The target is the twin-arginine translocation pathway signal protein from Oceanospirillales.

Target sequence: MLITQKSLKKIPQLKAIEILNRYQQEKSFREIVNADMTPVDLMNWMEQEKRFNELVIFLCHSLQPMEAIWWGYLCISPQVSELPEHEKKAMGVINQWLHEPIETYRRMAEIAVKRVELDNASGWLAQAVFWSGGSITPVNGPESPAPPYLYSHAVAGAICLAAVLPDGQQGEKRYRQYIDVGIEIANGGNGR

Starting binder sequence: QERRLEEEALLWLEEALEEIAEALVKIVEKILDGDDDDDDDDDDDDRWLRKFVRNFLRYMFDIVKFFPDQLREEYEAERERLEREAEE

The two are predicted to dock like this:
């Protein structure tokens, strides 16, 4: 799918490199990106080259925590009825945080991660909630904030796993659906 | 006292890294073992999936950059092992 707008509402940066500097890419990928590319230019190029994993990662790093985690939620939630019970509960906690992003729910997401672990998409999305703000150390311990954009890594992990784990053979189809939703969110929509 | 508190934070971060590394091992196993059907997959699909695993592991292990260098070396060795396994 081709993005026809010159810029997206939630991605105000004029240059794609402003976003690329938030995480690390392979050298071969970075050598292709020229300094004048806008975020839309790079996303369209990645779509045309079928670099869907790289596009998802870029978009996760482009969005603020609420939009990124909402995007991840929408990628996973169509299959929620098929998830194990503890993953359904984690998705519920994530949904609560998305509607009211208070510290209590962020810490409930931390607890949810311990129950569901990180070998699945739901776990990584709950991890993203926990890393979205506040301290990442125990409640009574020394405070240490999450590094910038660590939540983006977790959301990207969640979305990539959602695309591939159910059936890797249909990964491209799921990636295209997820990217459409992410672009709508990046343009200020609710992705539904 | 600040040093003691900072050391405790580093210990909790170290534990988090171990959990992430264990999870990534399980993810590789799910992807490579869970793609089980009655027919042989064509070689292009299998190659695509292994390339995905390698790129995914590289990206997710970049999280380690937020931790002390000695922990990073340990987890980078594990990443390389998993990438070789995915190429087999």
């Amino acid at each position: 799918m081709l993005i026809t707008q010159k810029s997206l509402k939630k991605i105000p940066q004029l240059k794609a490199i402003e976003i690329l500097n938030r995480y690390q890419q392979e050298k071969s990928f970075r050598e292709i990106v020229n300094a004048d590319m806008t975020p839309v230019d790079l996303m369209n190029w990645m779509e045309q080259e079928k670099r869907f994993n790289e596009l998802v990662i870029f978009l996760c790093h482009s969005l603020q925590p609420m939009e990124a985690i909402w995007w991840g939620y929408l990628c996973i939630s169509p299959q929620v009825s098929e998830l194990p019970e503890h993953e359904k509960k984690a998705m519920g906690v994530i949904n609560q945080w998305l509607h009211e992003p208070i510290e209590t729910y962020r810490r409930m997401a931390e607890i949810a991660v311990k129950r569901v672990e990180l070998d699945n998409a739901s776990g990584w999305l709950a991890q993203a909630v926990f890393w979205s703000g506040g301290s990442i150390t125990p409640v009574n311990g020394p405070e240490s904030p999450a590094p910038p954009y660590l939540y983006s890594h977790a959301v990207a992990g969640a979305i990539c796993l959602a695309a591939v784990l159910p059936d890797g053979q249909q990964g491209e189809k799921r990636y295209r659906q997820y990217i459409d939703v992410g672009i709508e969110i990046a343009n200020g929509g609710n992705g539904r | 006292q600040e040093r003691r508190l900072e050391e405790e934070a580093l210990l909790w971060l170290e534990e988090a890294l171990e959990e992430i590394a264990e999870a990534l091992v399980k993810i590789v196993e799910k992807i490579l073992d869970g793609d089980d059907d009655d027919d042989d997959d064509d070689d292009d699909d299998d190659r695509w999936l292994r390339k995905f695993v390698r790129n995914f592991l590289r990206y997710m292990f970049d999280i380690v950059k937020f931790f002390p260098d000695q922990l990073r070396e340990e987890y980078e060795a594990e990443r390389e092992r998993l990438e070789r396994e995915a190429e087999e």

All structures and binding outcomes described here were computed, not measured.

## Variant 1

Glu8Val + Ala23Lys altered helix 1 of the starting binder, the first baseline. Glu8 had grazed target Pro142, and Ala23 had rested against target Leu118. Predicted affinity was lower, so both mutations were dropped. Val8 made no lasting contact. Lys23 formed a salt bridge with target Glu117, but binder Lys26 lost its own, suggesting a trade rather than a gain. Neither mutation could be blamed individually.

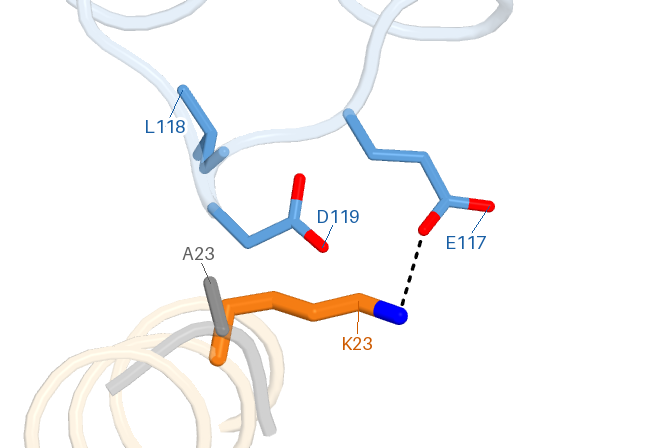
Ala23Lys near target Glu117, Leu118 and Asp119, with the old side chain gray, the new one orange and target residues blue. Throughout, dashed lines are the polar contacts of just the one model drawn; the description keeps to bonds found in a majority of the models.

## Variant 2

Asp62Lys reversed a charge on helix 2 that had only brushed target Gln24 and His153. Predicted binding was unchanged, and the baseline stood. Lys62 paired with target Glu26 while binder Arg58 lost that salt bridge, so the exchange probably added little.

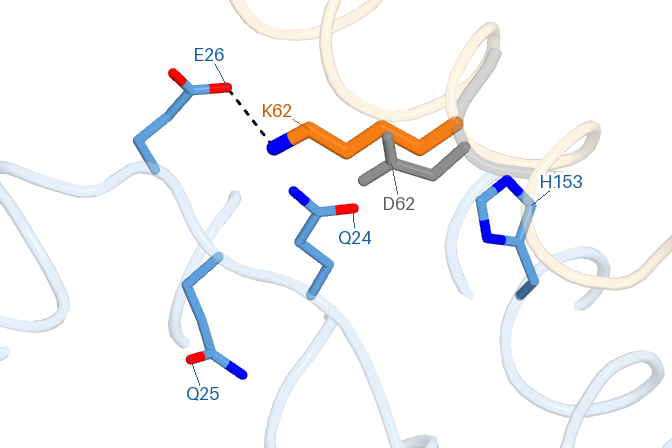
Asp62Lys near target Gln24, Glu26 and His153.

## Variant 3

Glu8Asp + Ile31Met shortened the side chain skimming target Pro142 and replaced one lying against target Leu165. The pair was predicted to impair binding and was discarded. Asp8 had no stable partner, while Met31 still met Leu165. These small contact changes did not explain the loss.

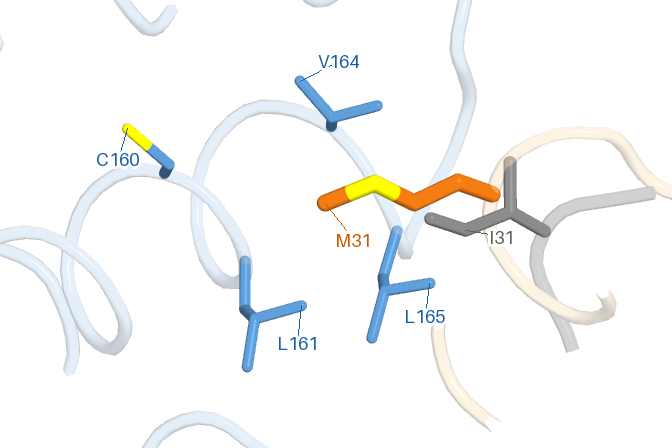
Ile31Met near target Val164 and Leu165.

## Variant 4

Phe56Tyr added a hydroxyl to a helix 2 ring seated on target Gly157, Cys160 and Leu161. Predicted affinity stayed about level, and Phe56 was kept. The tyrosine hydrogen-bonded to the Gly157 backbone but left Leu161, perhaps giving up as much in packing as it gained.

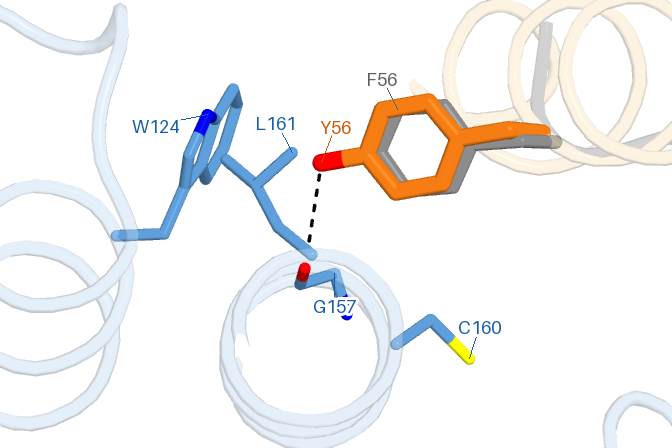
Phe56Tyr near target Gly157, Cys160 and Leu161.

## Variant 5

Glu19Asp + Met60Gln changed a helix 1 residue with no steady target partner and a helix 2 residue packed against target Trp124 and Gly157. Predicted binding was essentially unchanged, and neither was adopted. Asp19 stayed unengaged and Gln60 made only glancing contacts. Binder Phe67 reached target Ile136, which may have compensated.

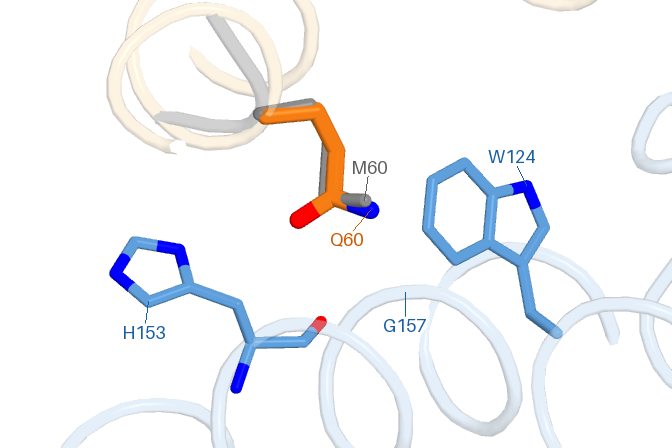
Met60Gln near target Trp124, His153 and Gly157.

## Variant 6

Leu5Glu + Ala9Ile lay early in helix 1, where Leu5 had leaned on target Pro142 and Ala9 had scarcely reached target Thr137 and Pro142. Predicted affinity was higher, and this became the baseline. Glu5 retained the proline contact, while Ile9 packed against Thr137, Pro142 and Ser144. The larger hydrophobic side chain plausibly filled space beside this loop, although neither mutation was tested alone.

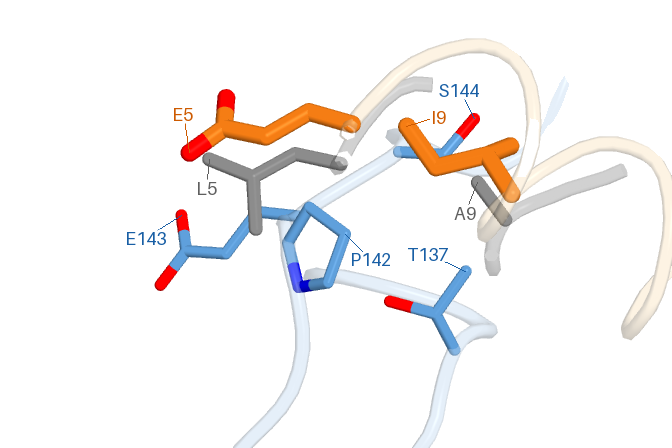
Leu5Glu + Ala9Ile near target Thr137, Pro142 and Ser144.

## Variant 7

Trp48Phe shrank a helix 2 ring that, in the new baseline, only grazed target Val164 and Gly168. Predicted binding was unchanged, so Trp48 stayed. Phe48 still brushed Gly168, suggesting that the larger ring had contributed little.

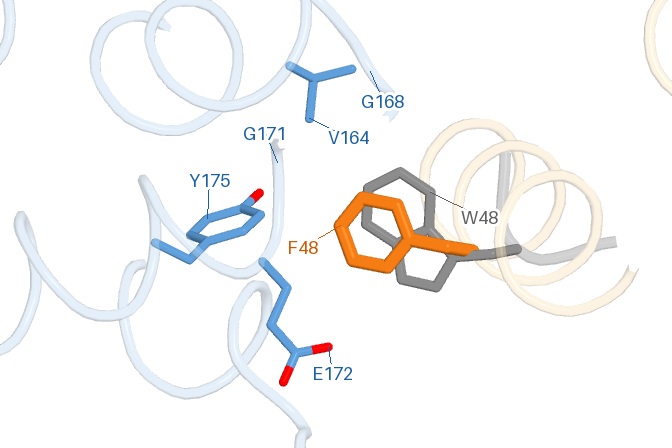
Trp48Phe near target Val164 and Gly168.

## Variant 8

Phe52Tyr + Ile63Val changed two well-packed helix 2 residues. Phe52 had contacted target Asn53, Cys160 and Val164, and Ile63 had contacted target Trp124, Trp131, Leu150 and His153. Predicted binding was reduced, and the baseline held. Tyr52 gained hydrogen bonds to target Tyr175 and the Cys160 backbone, but the shorter Val63 lost both tryptophans. That missing hydrophobic packing was a plausible cost.

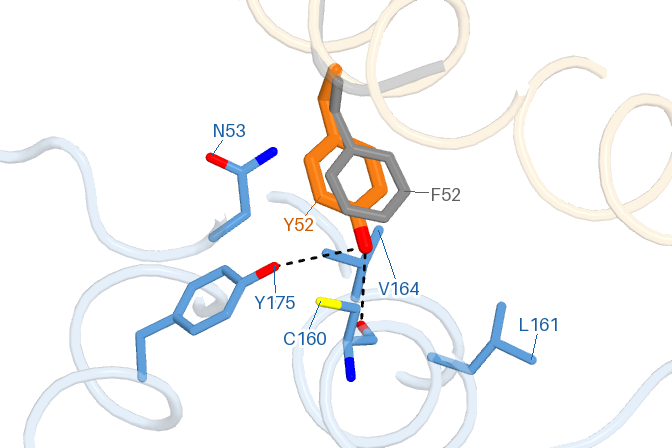
Phe52Tyr near target Asn53, Cys160, Val164 and Tyr175.

## Variant 9

Phe52Tyr was next made alone, again replacing the ring against target Asn53, Cys160 and Val164. It was predicted to improve binding and joined the baseline, which implicated Ile63Val in the previous loss.

Here Tyr52 packed only on Asn53, without the hydrogen bonds seen in variant 8, so its own contacts did not explain the gain. Farther along helix 2, binder Phe66 moved from target Pro147 to Gln24, while binder Phe67 and Gln70 settled against Pro147. A shift in the overall fit may have helped.

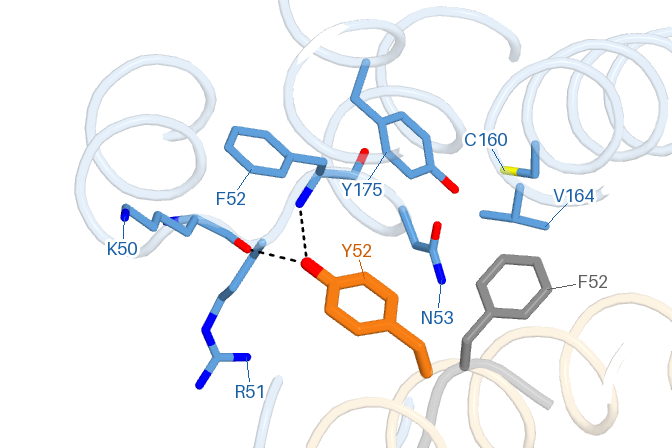
Phe52Tyr near target Arg51, Asn53, Cys160 and Val164.

## Variant 10

Asp62Lys was repeated on this baseline, where Asp62 still barely reached target Gln24 and His153. Predicted affinity was much lower, and the mutation was rejected. Lys62 merely brushed target Glu26, with no salt bridge. Binder Lys26 and Lys30 lost packing against target Asp119, and Lys30 also left target Leu165. The contacts did not fully explain so large a drop, but the contrast with variant 2 suggested that a mutation's effect depended on the surrounding sequence.

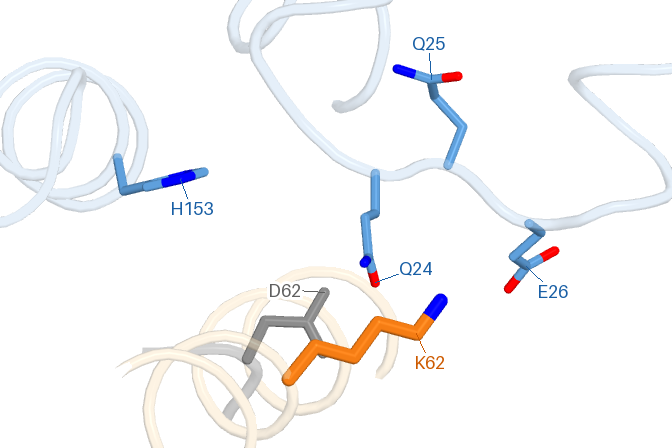
Asp62Lys near target Gln24, Glu26 and His153.

## Variant 11

Ile27Thr put a smaller, polar side chain where helix 1 met target Asp119 and Leu161. Predicted binding was reduced, so Ile27 remained. Thr27 kept both contacts and added a hydrogen bond to the backbone of target Leu118. That bond probably did not repay the cost of burying a hydroxyl and losing hydrophobic surface beside Leu161.

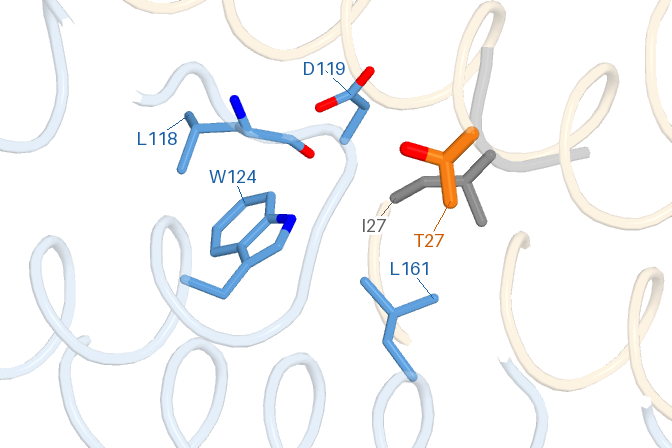
Ile27Thr near target Leu118, Asp119 and Leu161.

## Variant 12

Leu49His replaced a helix 2 residue with no persistent target contact. The variant had lower predicted affinity and was set aside. His49 found no partner either, while distant binder Gln70 and Glu74 lost contact with target Pro147. An indirect effect on the binder's shape was possible, but no local contact accounted for it.

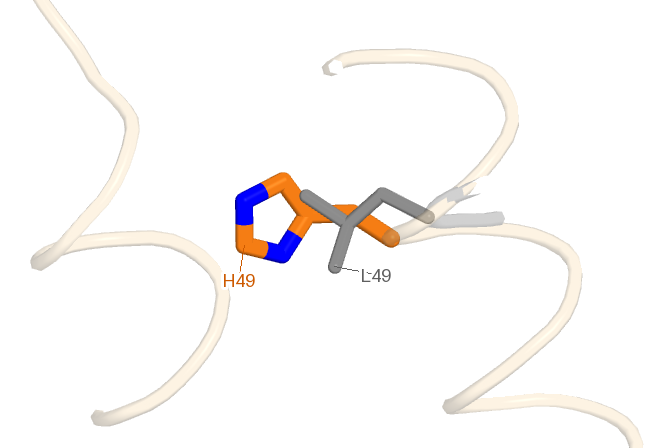
Leu49His, with no target residue close enough to be drawn.

## Variant 13

Glu74Asp + Glu78Arg altered the far end of helix 2, where Glu74 had lain against target Pro147 and Pro148, and Glu78 against target Pro145. Together they were predicted to impair binding and were not kept. Asp74 only grazed target Ser144. Arg78 hydrogen-bonded to the backbone of target Glu143, but binder Arg79 lost that interaction and binder Tyr75 lost its backbone bond to Ser144. The glutamates' methylene groups may have suited the proline rings better, though the two effects could not be separated.

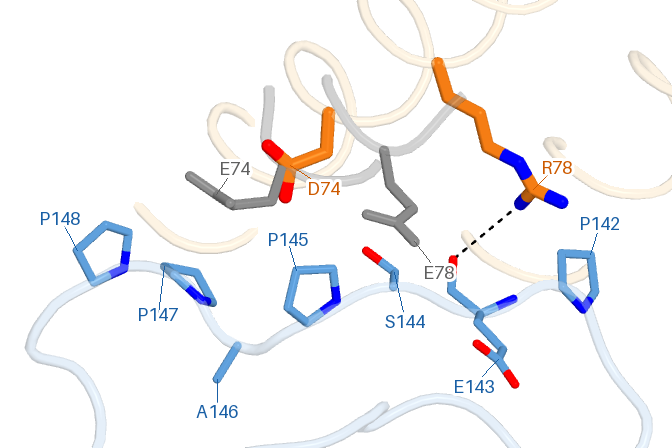
Glu74Asp + Glu78Arg along the target loop from Pro142 to Pro148.

## Variant 14

Trp48Phe was tried again, now that Trp48 had no consistent target contact. Predicted affinity was about the same, leaving the baseline in place. Phe48 just reached target Glu172, consistent with a peripheral position.

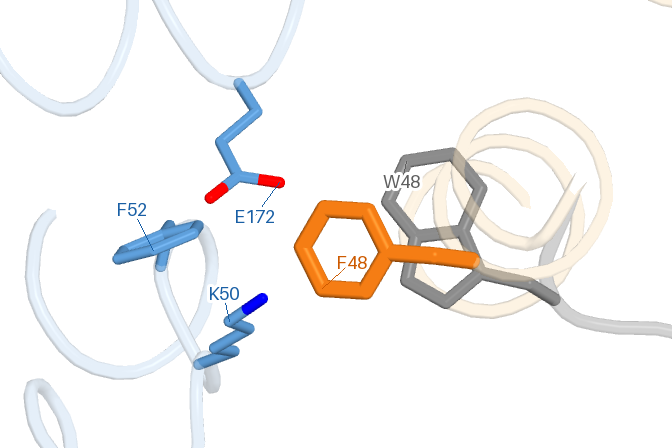
Trp48Phe near target Lys50, Phe52 and Glu172.

## Variant 15

Arg58Tyr replaced the helix 2 residue that packed against target Glu26 and formed a salt bridge with it. Predicted binding was reduced, and Arg58 was retained. Tyr58 preserved the packing, but a neutral ring could not supply the charge pairing, the likely reason for the loss.

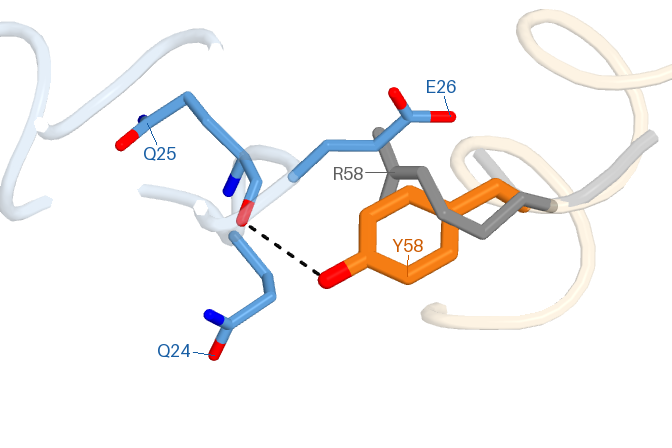
Arg58Tyr near target Gln24, Gln25 and Glu26.

## Variant 16

Ala23Gln lengthened the small helix 1 side chain facing target Leu118. Predicted affinity fell, so Ala23 stayed. Gln23 still packed there and hydrogen-bonded to the backbones of target Leu118 and Asp119, but binder Glu74 and Tyr75 lost proline contacts at the other end of the interface. Together with variant 1, this suggested that a long side chain here disturbed the binder's seating despite adding polar contacts.

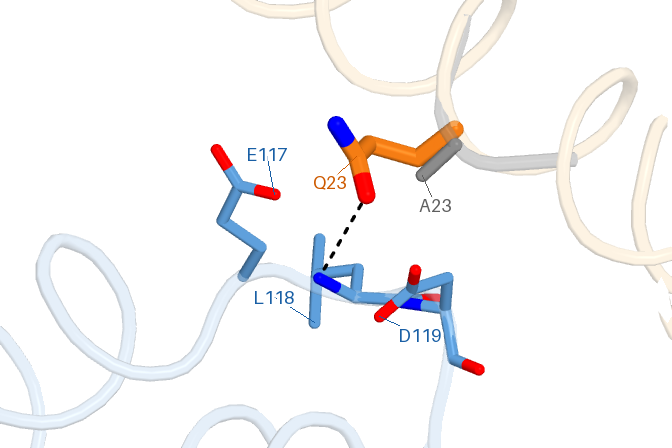
Ala23Gln near target Glu117, Leu118 and Asp119.

## Variant 17

Ile31Leu + Trp48Phe changed a helix 1 residue now resting on target Val164 and the unengaged helix 2 tryptophan. Predicted binding was unchanged, and neither was carried forward. Leu31 reached target Val164 and Leu165, and Phe48 packed on target Phe52 and Glu172. Binder Ile63, however, lost target Trp131 and Leu150, possibly cancelling those gains.

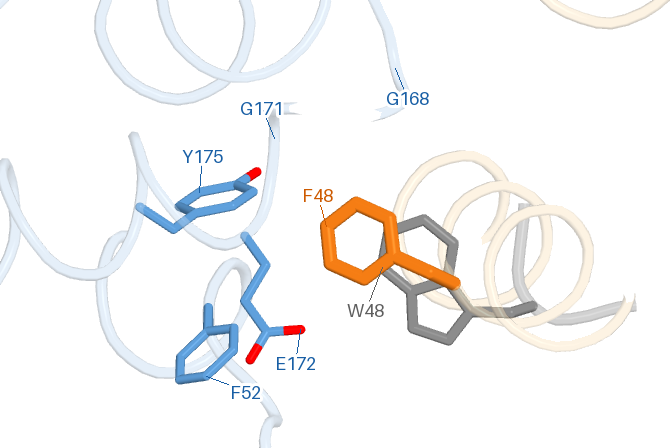
Trp48Phe near target Phe52, Gly168 and Glu172.

## The final design

Variant 9 was the best overall, carrying Leu5Glu + Ala9Ile + Phe52Tyr. Its predicted affinity was higher than the starting binder's, and its interface was modelled with confidence.

Final binder sequence: QERREEEEILLWLEEALEEIAEALVKIVEKILDGDDDDDDDDDDDDRWLRKYVRNFLRYMFDIVKFFPDQLREEYEAERERLEREAEE

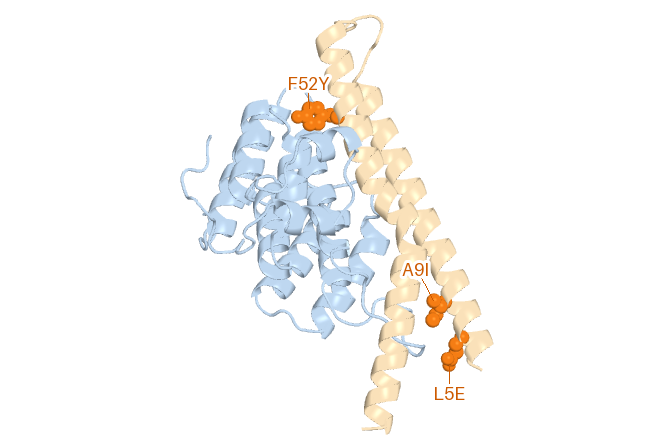
The final complex, with the target pale blue, the binder pale orange and side chains that differ from the start as orange spheres.

## What the predictions favored

The predictions favored a hydrophobic center, with binder Ile20 and Ile63 on target Trp124 and Trp131, and binder Ile27 and Phe56 on target Leu161. Binder Tyr59, never mutated, hydrogen-bonded to target His61 and His153. Tyrosine was preferred over phenylalanine at binder position 52, beside target Asn53, for unclear reasons.

Along the target's proline-rich loop, the favored arrangement placed binder Glu5 and Ile9 against Pro142, Trp12 against Pro138, and Phe67, Glu74 and Glu78 against the stretch from Pro145 to Pro148. Acidic target residues were matched by positive side chains: binder Lys26 with Glu117, Lys30 with Asp119, and Arg58 with Glu26. Binder positions 48 and 56 tolerated the aromatic swaps tried.

The predictions argued against lengthening binder Ala23, making Ile27 polar, shortening Ile63, removing Arg58's charge, or placing histidine at 49 or, in the final sequence, lysine at 62. They favored preserving existing packing over adding hydrogen bonds or salt bridges that displaced other contacts.